Mutations in an antibody Fv modelled against a WGR domain-containing protein from Eubacteriales

Target sequence: MEKRILISKILLFRDKIERWRICINYISNADFVLGYGFDKDKKMWKVYENNERGLKYEEYFKSEEEALEKLYKKVKFCYRTIK

Starting Fv: VH: EVQLVQSGAEVKKPGASVKVSCKASGYTFTSNFMYWVRQAPGQGLEWIGEINIGYGKTNFNEKFKSRATLTVDTSTSTAYLELSSLRSEDTAVYYCARGQNFAYWGQGTLVTVSS VL: DIQMTQSPSSLSASVGDRVTITCKASQNVEIELAWFQQKPGKAPKGLIRSAILLHSGVPSRFSGSGSGTDFTLTISSLQPEDFATYYCQQSKSFPFTFGQGTKVEIK

In silico complex, binder last:
């Protein structure tokens, strides 16, 4: 799936899961973040989740596209679990 | 329909405190951030801070951190901004706004600080 | 703090004109840029989120573009109801910051 289209799909969830900040192509230390960005130390793309206590989940990918696909899955899962 | 209805205008003396309310309706209050922004007469917009309503955690513009308190009352779906040690430069319209992208705004509350 | 600088500070245009307002961030804000419209005596109204996405109910003559540090709001055919002040705002880094505003006057 094209990067631009995938990002557009993810961004539409911002109105649906408003408790979370969805961070596109940067690493944030804020609470309640679902995001992805390039980790310069590991030289890999990171998908991550912060809860009220900080970093809860991280996973690394070789490509930005793989990271975006994973972020999209996490955002959709988050939406399905909101009542 | 999402609505944010704020308390009425206030006149305060320097050194006093003010507490502005923002009553929310039309959405699940506890699943959102509430933002506070002010606008001095004839000036631009200035972000004061935010509260994650469900967890009570706050982030502030450092400029206001020592004087501002953000709270919520979930039983009435109402958020509050309290600003202490008021000065004349705190004269402004104070807005609440909701959502990550500030989609919905209250009508504003004029706070006038004068001796 | 990330400083947001708008250009121009004010402009006058005729109904039907294409209007372009720019916003420059002092640091990379990726796509975390919103545009607001404020009419005199009223609260701001969201126009654009995530640099390019229109809020519901916003006329299609409004569009946003850009990423990183340089952003543009365009009104393709100015209407009388578009007389207002327009603000950009970044939401990547605390404190969130606004541009100084651009006042659009209809000739």
């Amino acid at each position: 799936m094209e990067k631009r289209i995938l990002i557009s799909k993810i961004l539409l969830f911002r109105d649906k899961i408003e408790r979370w900040r969805i961070c596109i192509n940067y690493i944030s230390n804020a609470d309640f973040v679902l995001g992805y960005g390039f980790d310069k130390d590991k030289k890999m793309w990171k998908v991550y989740e912060n809860n009220e206590r900080g970093l809860k989940y991280e996973e690394y990918f070789k490509s930005e596209e793989e990271a975006l696909e994973k972020l999209y899955k996490k955002v959709k899962f988050c939406y399905r679990t909101i009542k | 329909e999402v609505q944010l209805v704020q308390s009425g205008a206030e006149v305060k003396k320097p050194g006093a405190s003010v507490k502005v309310s923002c009553k929310a309706s039309g959405y699940t209050f506890t699943s959102n951030f509430m933002y506070w922004v002010r606008q001095a007469p004839g000036q631009g917009l200035e972000w004061i801070g935010e509260i994650n309503i469900g967890y009570g955690k706050t982030n502030f513009n450092e400029k206001f951190k020592s004087r501002a308190t953000l709270t919520v009352d979930t039983s009435t779906s109402t958020a509050y901004l309290e600003l202490s040690s008021l000065r004349s430069e705190d004269t402004a319209v104070y807005y609440c706004a909701r959502g990550q992208n500030f989609a919905y705004w209250g009508q504003g509350t004029l706070v006038t600080v004068s001796s | 703090d990330i400083q947001m600088t708008q250009s121009p500070s004010s402009l006058s245009a005729s109904v039907g004109d294409r209007v372009t307002i720019t916003c420059k961030a002092s640091q990379n804000v990726e796509i975390e840029l919103a545009w607001f419209q404020q009419k005199p005596g009223k609260a701001p109204k969201g126009l654009i989120r995530s640099a390019i996405l229109l809020h519901s109910g916003v006329p299609s003559r409004f569009s946003g573009s850009g990423s990183g540090t340089d952003f543009t709001l365009t009104i393709s055919s100015l209407q009388p109801e578009d007389f207002a002040t327009y603000y950009c705002q970044q939401s990547k880094s605390f404190p969130f910051t606004f541009g100084q505003g651009t006042k659009v006057e209809i000739k």

The site spans helical Leu11, Arg14 and Asp15, the Ile17–Trp20 loop, the Arg21–Ile24 strand, and nearby Asn25, Tyr26, Ala30, Asp31, Phe32 and Glu52. Antibody residues are marked HC (heavy chain) or LC (light chain) and numbered sequentially along each chain; unmarked residues belong to the target. All structures and binding effects are computed, not measured. Each step is compared with the parent sequence, the best design up to that point.

Step 1 changes HC Ser31 to Leu, HC Phe33 to Gln, HC Glu50 to Thr and LC Ser91 to Met. Originally, HC Ser31 hydrogen-bonds to Arg19 through the backbone, HC Phe33 lies against Arg19 and Arg21, HC Glu50 salt-bridges Arg21, and LC Ser91 grazes Tyr26. The set is predicted to impair binding severely. The Fv shifts, bringing HC Leu31 and HC Gln33 against Arg53 and LC Met91 against Ala30, while HC Thr50 makes no lasting contact. Losing the aromatic and acidic partners of Arg21 may contribute.

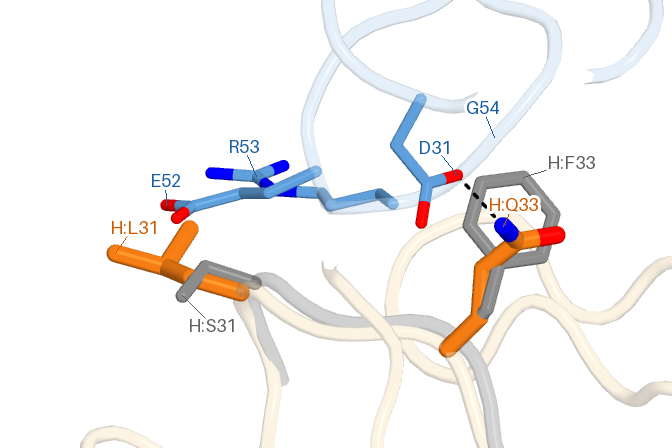
HC Phe33 to Gln and HC Ser31 to Leu near Asp31 and Arg53, with the old binder overlaid on the new pose (old side chains gray, new orange, target blue). Throughout, dashed lines are the polar contacts of just the one model drawn; the discussion ignores those that don't recur across predictions.

Step 2 changes HC Gly99 to Leu, LC Glu32 to Tyr, LC Phe94 to Ser and LC Phe96 to Met. HC Gly99 grazes Glu18, LC Glu32 salt-bridges Arg14 and hydrogen-bonds to Tyr26, LC Phe94 rests on Arg21, and LC Phe96 brushes it. This variant is a much poorer predicted binder. It docks differently, with LC Tyr32 against Arg21 and Ala30. The lost pairing with Arg14 is one plausible cause.

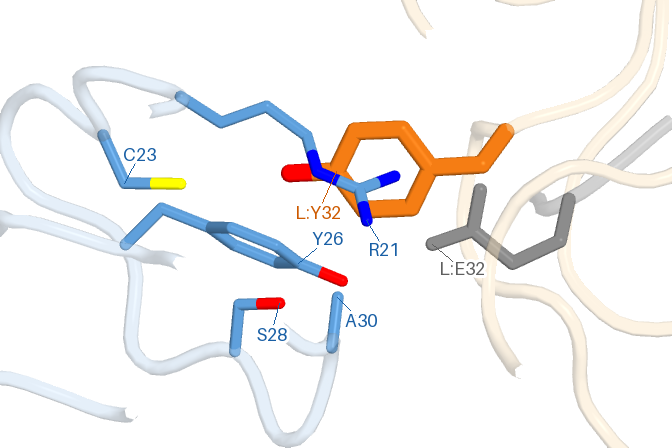
LC Glu32 to Tyr near Arg21, Tyr26 and Ala30, with the old binder overlaid on the new pose.

Step 3 changes LC Ser50 to Leu in CDR-L2, where the serine touches Leu11 and hydrogen-bonds to Arg14. The mutation is expected to hurt greatly. Leucine contacts Arg14 without a hydrogen bond, and LC Leu53 and LC Ile31 lose their contacts with Leu11 and Ile24, respectively. A small polar residue probably fits this helix better.

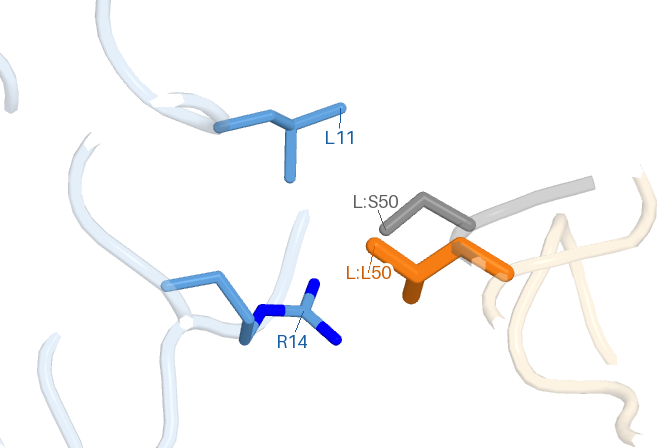
LC Ser50 to Leu beside Leu11 and Arg14.

Step 4 changes HC Tyr55 to Phe in CDR-H2, where the ring meets Arg19, Phe32 and Glu52. Predicted binding is essentially unchanged, and the parent sequence stays. Phenylalanine keeps only the Phe32 contact, suggesting that the hydroxyl is dispensable.

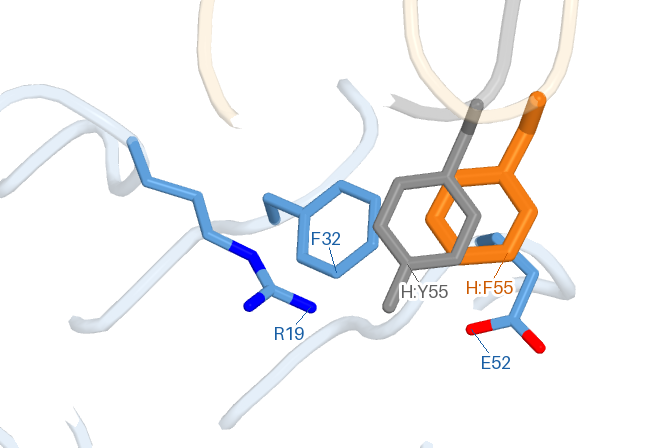
HC Tyr55 to Phe among Arg19, Phe32 and Glu52.

Step 5 changes HC Gly54 to His, at a position with no stable target contact. The mutation is expected to make little difference and is not retained. Histidine lies against Arg19 and hydrogen-bonds to it, so there is evidently room for a side chain, although the added contact brings no clear gain.

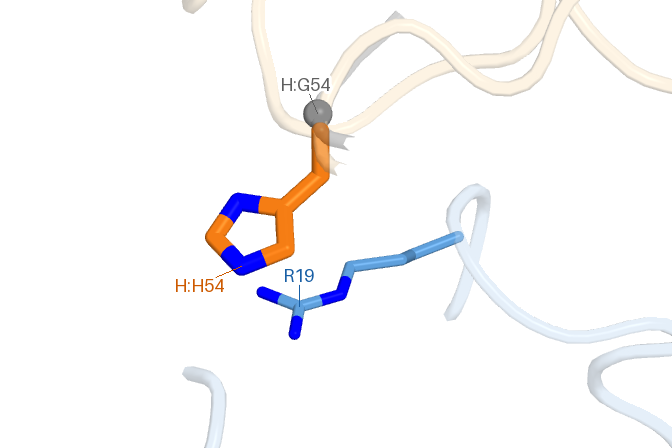
HC Gly54 to His beside Arg19.

Step 6 changes HC Tyr55 to Leu, replacing the ring that meets Arg19, Phe32 and Glu52. This is predicted to impair binding. Leucine still reaches Phe32 and Glu52, but HC Phe33 loses Arg19 and LC Phe94 loses Arg21. Since phenylalanine is tolerated, a flat aromatic surface seems to matter more than hydrophobicity alone.

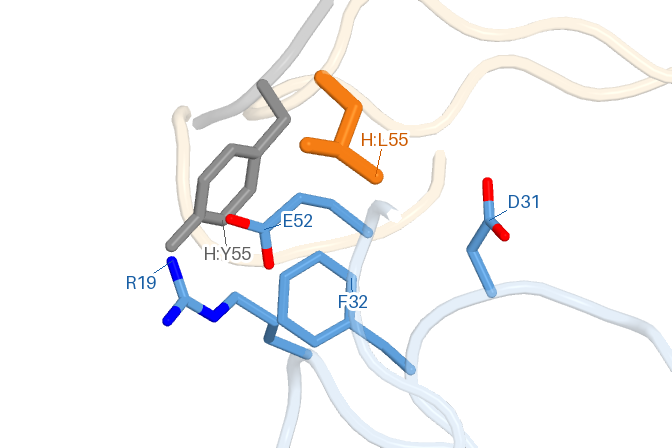
HC Tyr55 to Leu near Arg19, Phe32 and Glu52.

Step 7 changes HC Ser31 to Asp, HC Ala103 to Glu, LC Glu30 to Gln and LC Lys92 to Val. HC Ser31 bonds to the Arg19 backbone, HC Ala103 has no stable contact, LC Glu30 hydrogen-bonds to Asn25 and touches Tyr26, and LC Lys92 also touches Tyr26. The result is a poorer predicted binder. The replacements keep these contacts, but HC Lys57 no longer packs against Asp31 and LC Glu32 loses its hydrogen bond to Tyr26. These indirect losses may be responsible.

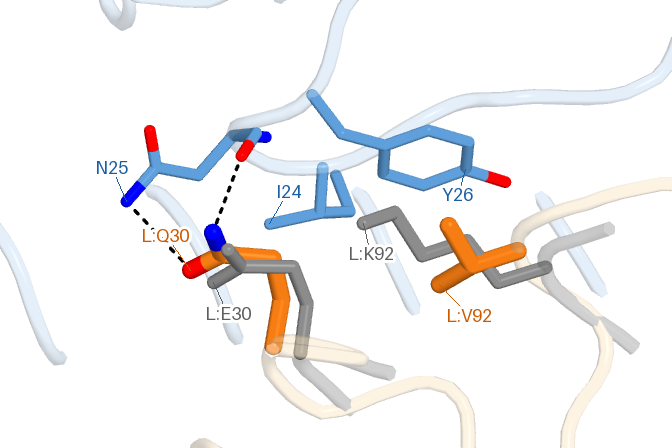
LC Glu30 to Gln and LC Lys92 to Val beside Asn25 and Tyr26.

Step 8 changes HC Tyr35 to Phe, HC Arg98 to Tyr, LC Ile31 to Ala and LC Phe94 to Leu. HC Tyr35 grazes Arg21, HC Arg98 salt-bridges Glu18, LC Ile31 sits against Leu11 and Ile24, and LC Phe94 rests on Arg21. Together they are expected to hurt badly. The pose shifts, HC Tyr98 has no stable partner, and LC Ala31 only skims Ile7 and Leu11. Removing both a charge pair and hydrophobic bulk likely loosens the fit.

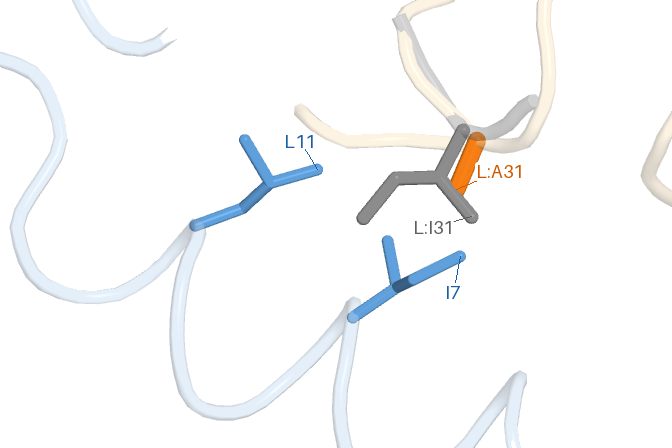
LC Ile31 to Ala near Ile7 and Leu11, with the old binder overlaid on the new pose.

Step 9 changes HC Asn32 to Ser, HC Gly54 to His, HC Tyr55 to Phe and LC Glu30 to Gln. HC Asn32 touches Glu18, HC Gly54 has no partner, HC Tyr55 meets Arg19, Phe32 and Glu52, and LC Glu30 contacts Asn25 and Tyr26. The combination is predicted to improve binding and becomes the parent sequence. HC Ser32 keeps Glu18, HC His54 hydrogen-bonds to Arg19, HC Phe55 reaches Arg19, Trp20 and Phe32, and LC Gln30 bonds to the Asn25 backbone. HC Asn52 also gains a bond to the Arg19 backbone. A closer fit around that loop may explain the gain, but neither CDR-H2 mutation helps alone and none of the four can be singled out.

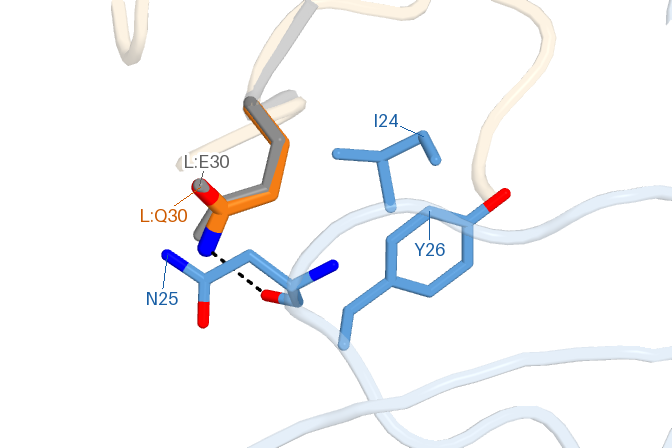
LC Glu30 to Gln beside Ile24, Asn25 and Tyr26.

Step 10 changes HC Phe55 to Trp, enlarging the ring that touches Arg19, Trp20 and Phe32. Predicted binding stays about level, so phenylalanine remains. Tryptophan has the same partners, consistent with a preference for an aromatic ring of no particular size.

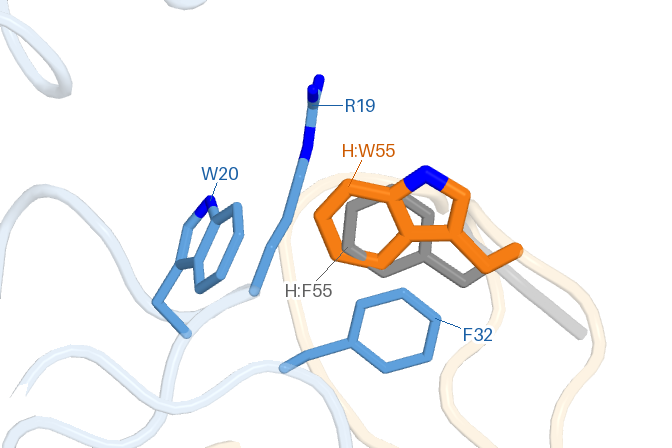
HC Phe55 to Trp among Arg19, Trp20 and Phe32.

Step 11 changes HC Arg98 to Asn, HC Gln100 to Ile, LC Arg49 to Lys and LC Lys92 to Phe. HC Arg98 pairs with Glu18, HC Gln100 hydrogen-bonds to the Glu18 and Trp20 backbone, LC Arg49 pairs with Asp15, and LC Lys92 touches Tyr26. The set is predicted to impair binding sharply. The LC replacements keep their partners, whereas HC Asn98 loses the salt bridge and HC Ile100 touches Arg14 and Glu18 without hydrogen bonds. The polar losses in CDR-H3 are the likelier cause.

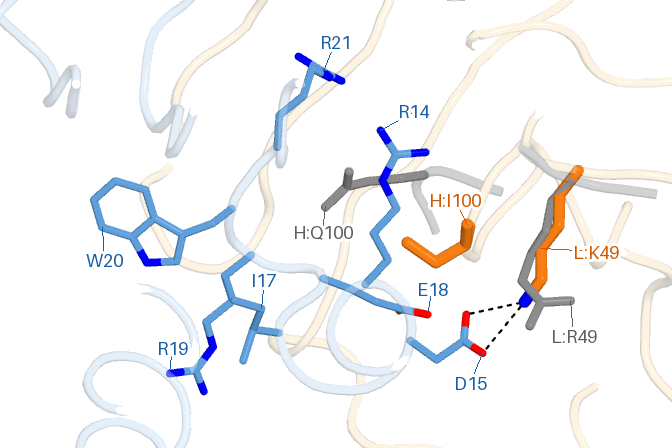
HC Gln100 to Ile and LC Arg49 to Lys near Arg14, Asp15, Glu18 and Trp20.

Step 12 changes HC Thr30 to Ile, HC Phe33 to Ser, HC Glu50 to Lys and HC Arg98 to Gln. HC Thr30 grazes Arg19, HC Phe33 covers Glu18, Arg19 and Arg21, and HC Glu50 and HC Arg98 salt-bridge Arg21 and Glu18, respectively. A far poorer predicted binder results. No reliable pose emerges, so new contacts cannot be assigned. Removing the ring and the charge pairs, while placing lysine opposite Arg21, could all contribute.

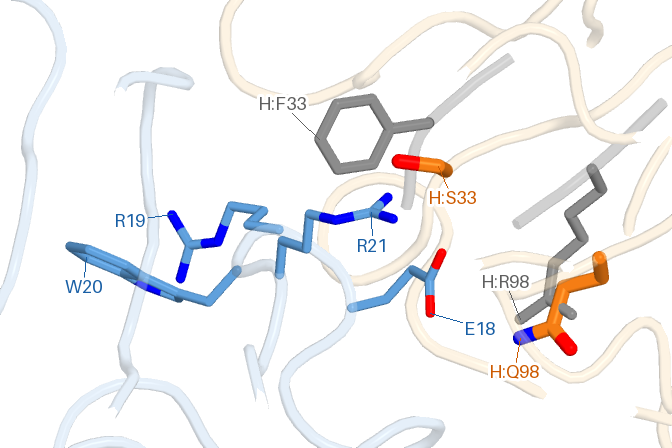
HC Phe33 to Ser and HC Arg98 to Gln, shown with Glu18, Arg19, Trp20 and Arg21.

Step 13 changes HC His54 to Lys, replacing a residue that lies against Arg19 and hydrogen-bonds to it. The mutation is expected to help and is carried into the parent sequence. Lysine lies along Arg19 despite their like charges. HC Thr30 gains a backbone hydrogen bond with Arg19 and HC Phe33 reaches Phe32, while HC Phe55 loses Arg19 and Trp20. The loops may settle more favorably, but the contacts do not clearly explain the gain.

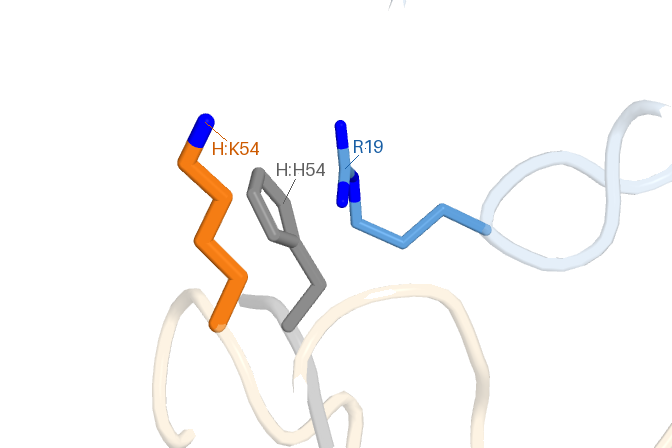
HC His54 to Lys beside Arg19.

Step 14 changes HC Ser31 to Arg, HC Gln100 to Thr, LC Leu53 to Phe and LC Phe94 to Ile. HC Ser31 bonds to the Arg19 backbone, HC Gln100 touches Arg14 and bonds to the Trp20 backbone, LC Leu53 grazes Leu11, and LC Phe94 now rests on Ala30. These mutations are expected to hurt. HC Arg31 adds contacts with Ile82 and Lys83, and LC Phe53 meets Leu11 and Leu12, but HC Thr100 and LC Ile94 largely disengage. The peripheral gains apparently cannot offset these losses.

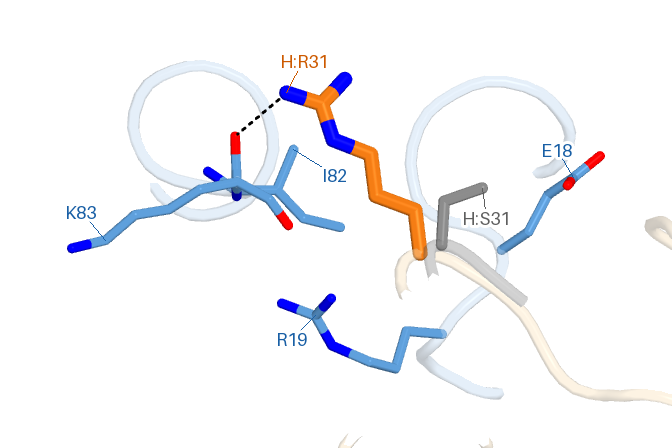
HC Ser31 to Arg near Arg19, Ile82 and Lys83.

Step 15 changes LC Ser50 to Tyr, replacing the serine that hydrogen-bonds to Arg14. The variant is a poorer predicted binder. Tyrosine covers Leu11, Arg14 and Asp15 and hydrogen-bonds to Asp15, yet, like leucine, it gives up the bond to Arg14. That bond, or serine's small size, seems worth more than extra contact.

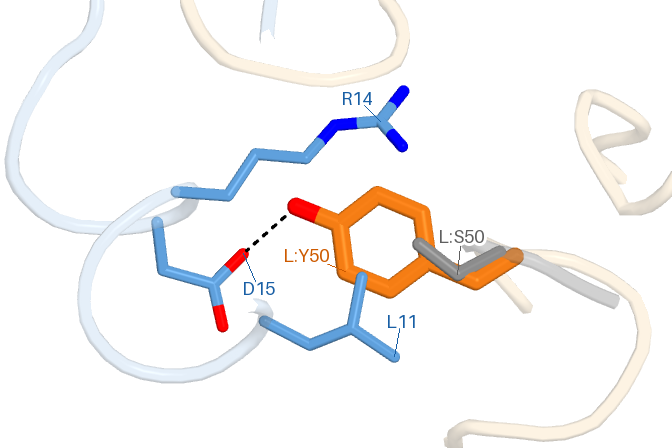
LC Ser50 to Tyr against Leu11, Arg14 and Asp15.

Step 16 changes HC Asn52 to Gly, HC Phe55 to Tyr, HC Gly99 to Ser and LC Leu53 to Lys. HC Asn52 bonds to the Arg19 backbone and, like HC Phe55, touches Phe32; HC Gly99 grazes Glu18 and LC Leu53 grazes Leu11. The set is predicted to impair binding strongly. HC Tyr55 meets Phe32 and Glu52, but HC Gly52 and HC Ser99 lack stable contacts, and HC Thr30 and HC Ser32 release Arg19 and Glu18. A weakened hold on that loop is a likely reason.

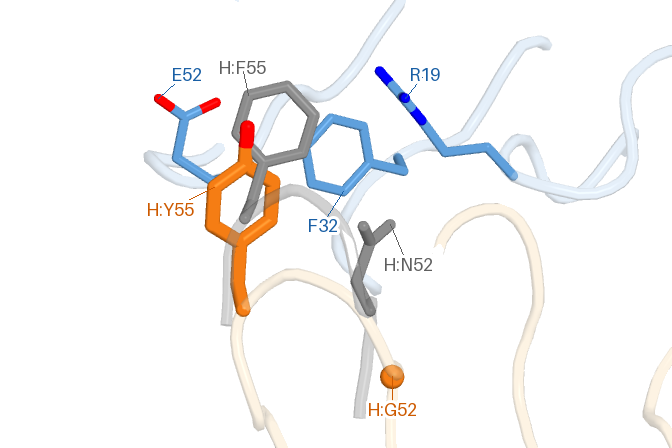
HC Phe55 to Tyr and HC Asn52 to Gly near Arg19, Phe32 and Glu52.

Step 17 changes HC Ser32 to Ile, HC Phe33 to Ile, HC Gln100 to Leu and LC Arg49 to Met. HC Ser32 touches Glu18, HC Phe33 covers Arg19, Arg21 and Phe32, HC Gln100 touches Arg14 and bonds to the Trp20 backbone, and LC Arg49 pairs with Asp15. This is expected to hurt substantially. HC Ile32 only skims Glu18, HC Ile33 keeps just Arg19, HC Leu100 rests on Arg21, and LC Met49 disengages. Aliphatic side chains probably suit this charged surface poorly because they cannot supply its polar bonds.

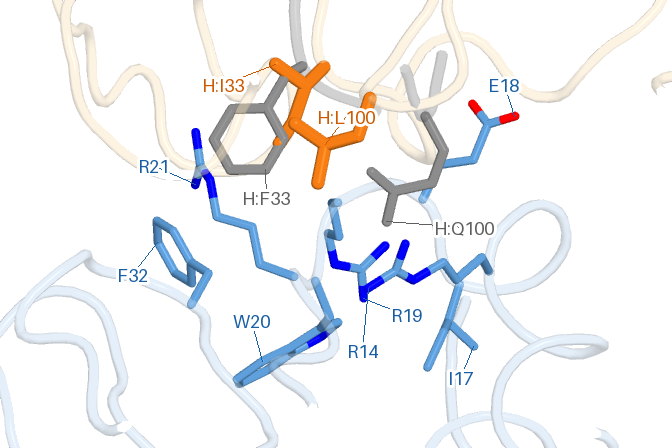
HC Phe33 to Ile and HC Gln100 to Leu near Arg19, Trp20, Arg21 and Phe32.

The best design comes from step 13 and carries HC Asn32 to Ser, HC Gly54 to Lys, HC Tyr55 to Phe and LC Glu30 to Gln. It is a better predicted binder than the starting Fv, with a confidently modelled interface.

Final Fv: VH: EVQLVQSGAEVKKPGASVKVSCKASGYTFTSSFMYWVRQAPGQGLEWIGEINIKFGKTNFNEKFKSRATLTVDTSTSTAYLELSSLRSEDTAVYYCARGQNFAYWGQGTLVTVSS VL: DIQMTQSPSSLSASVGDRVTITCKASQNVQIELAWFQQKPGKAPKGLIRSAILLHSGVPSRFSGSGSGTDFTLTISSLQPEDFATYYCQQSKSFPFTFGQGTKVEIK

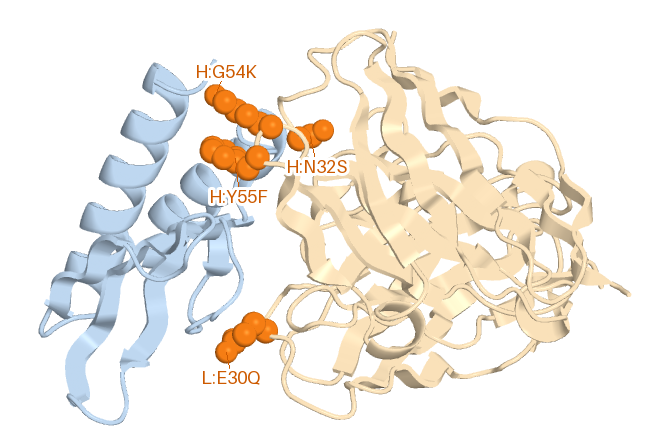
The final complex, with the target pale blue, the binder pale orange and side chains that differ from the start as orange spheres.

Overall, the predictions favor matched charges across the site: HC Arg98 with Glu18, HC Glu50 with Arg21, HC Lys57 with Asp31, LC Glu32 with Arg14 and LC Arg49 with Asp15. They also favor hydrogen bonds to the target's Arg19–Trp20 backbone from HC Ser31, HC Asn52 and HC Gln100, aromatic HC Phe33 over Arg19 and Arg21, and hydrophobic LC Ile31 against Leu11 and Ile24. Support for these comes from modelled contacts and combined mutations, so individual contributions are uncertain.

Single mutations give firmer guidance. The predictions favor an aromatic ring at HC 55 against Phe32, small polar serine at LC 50 beside Arg14, and lysine over histidine at HC 54. They disfavor leucine at HC 55, bulk at LC 50, and sets that trade salt bridges or backbone hydrogen bonds for hydrophobic contact.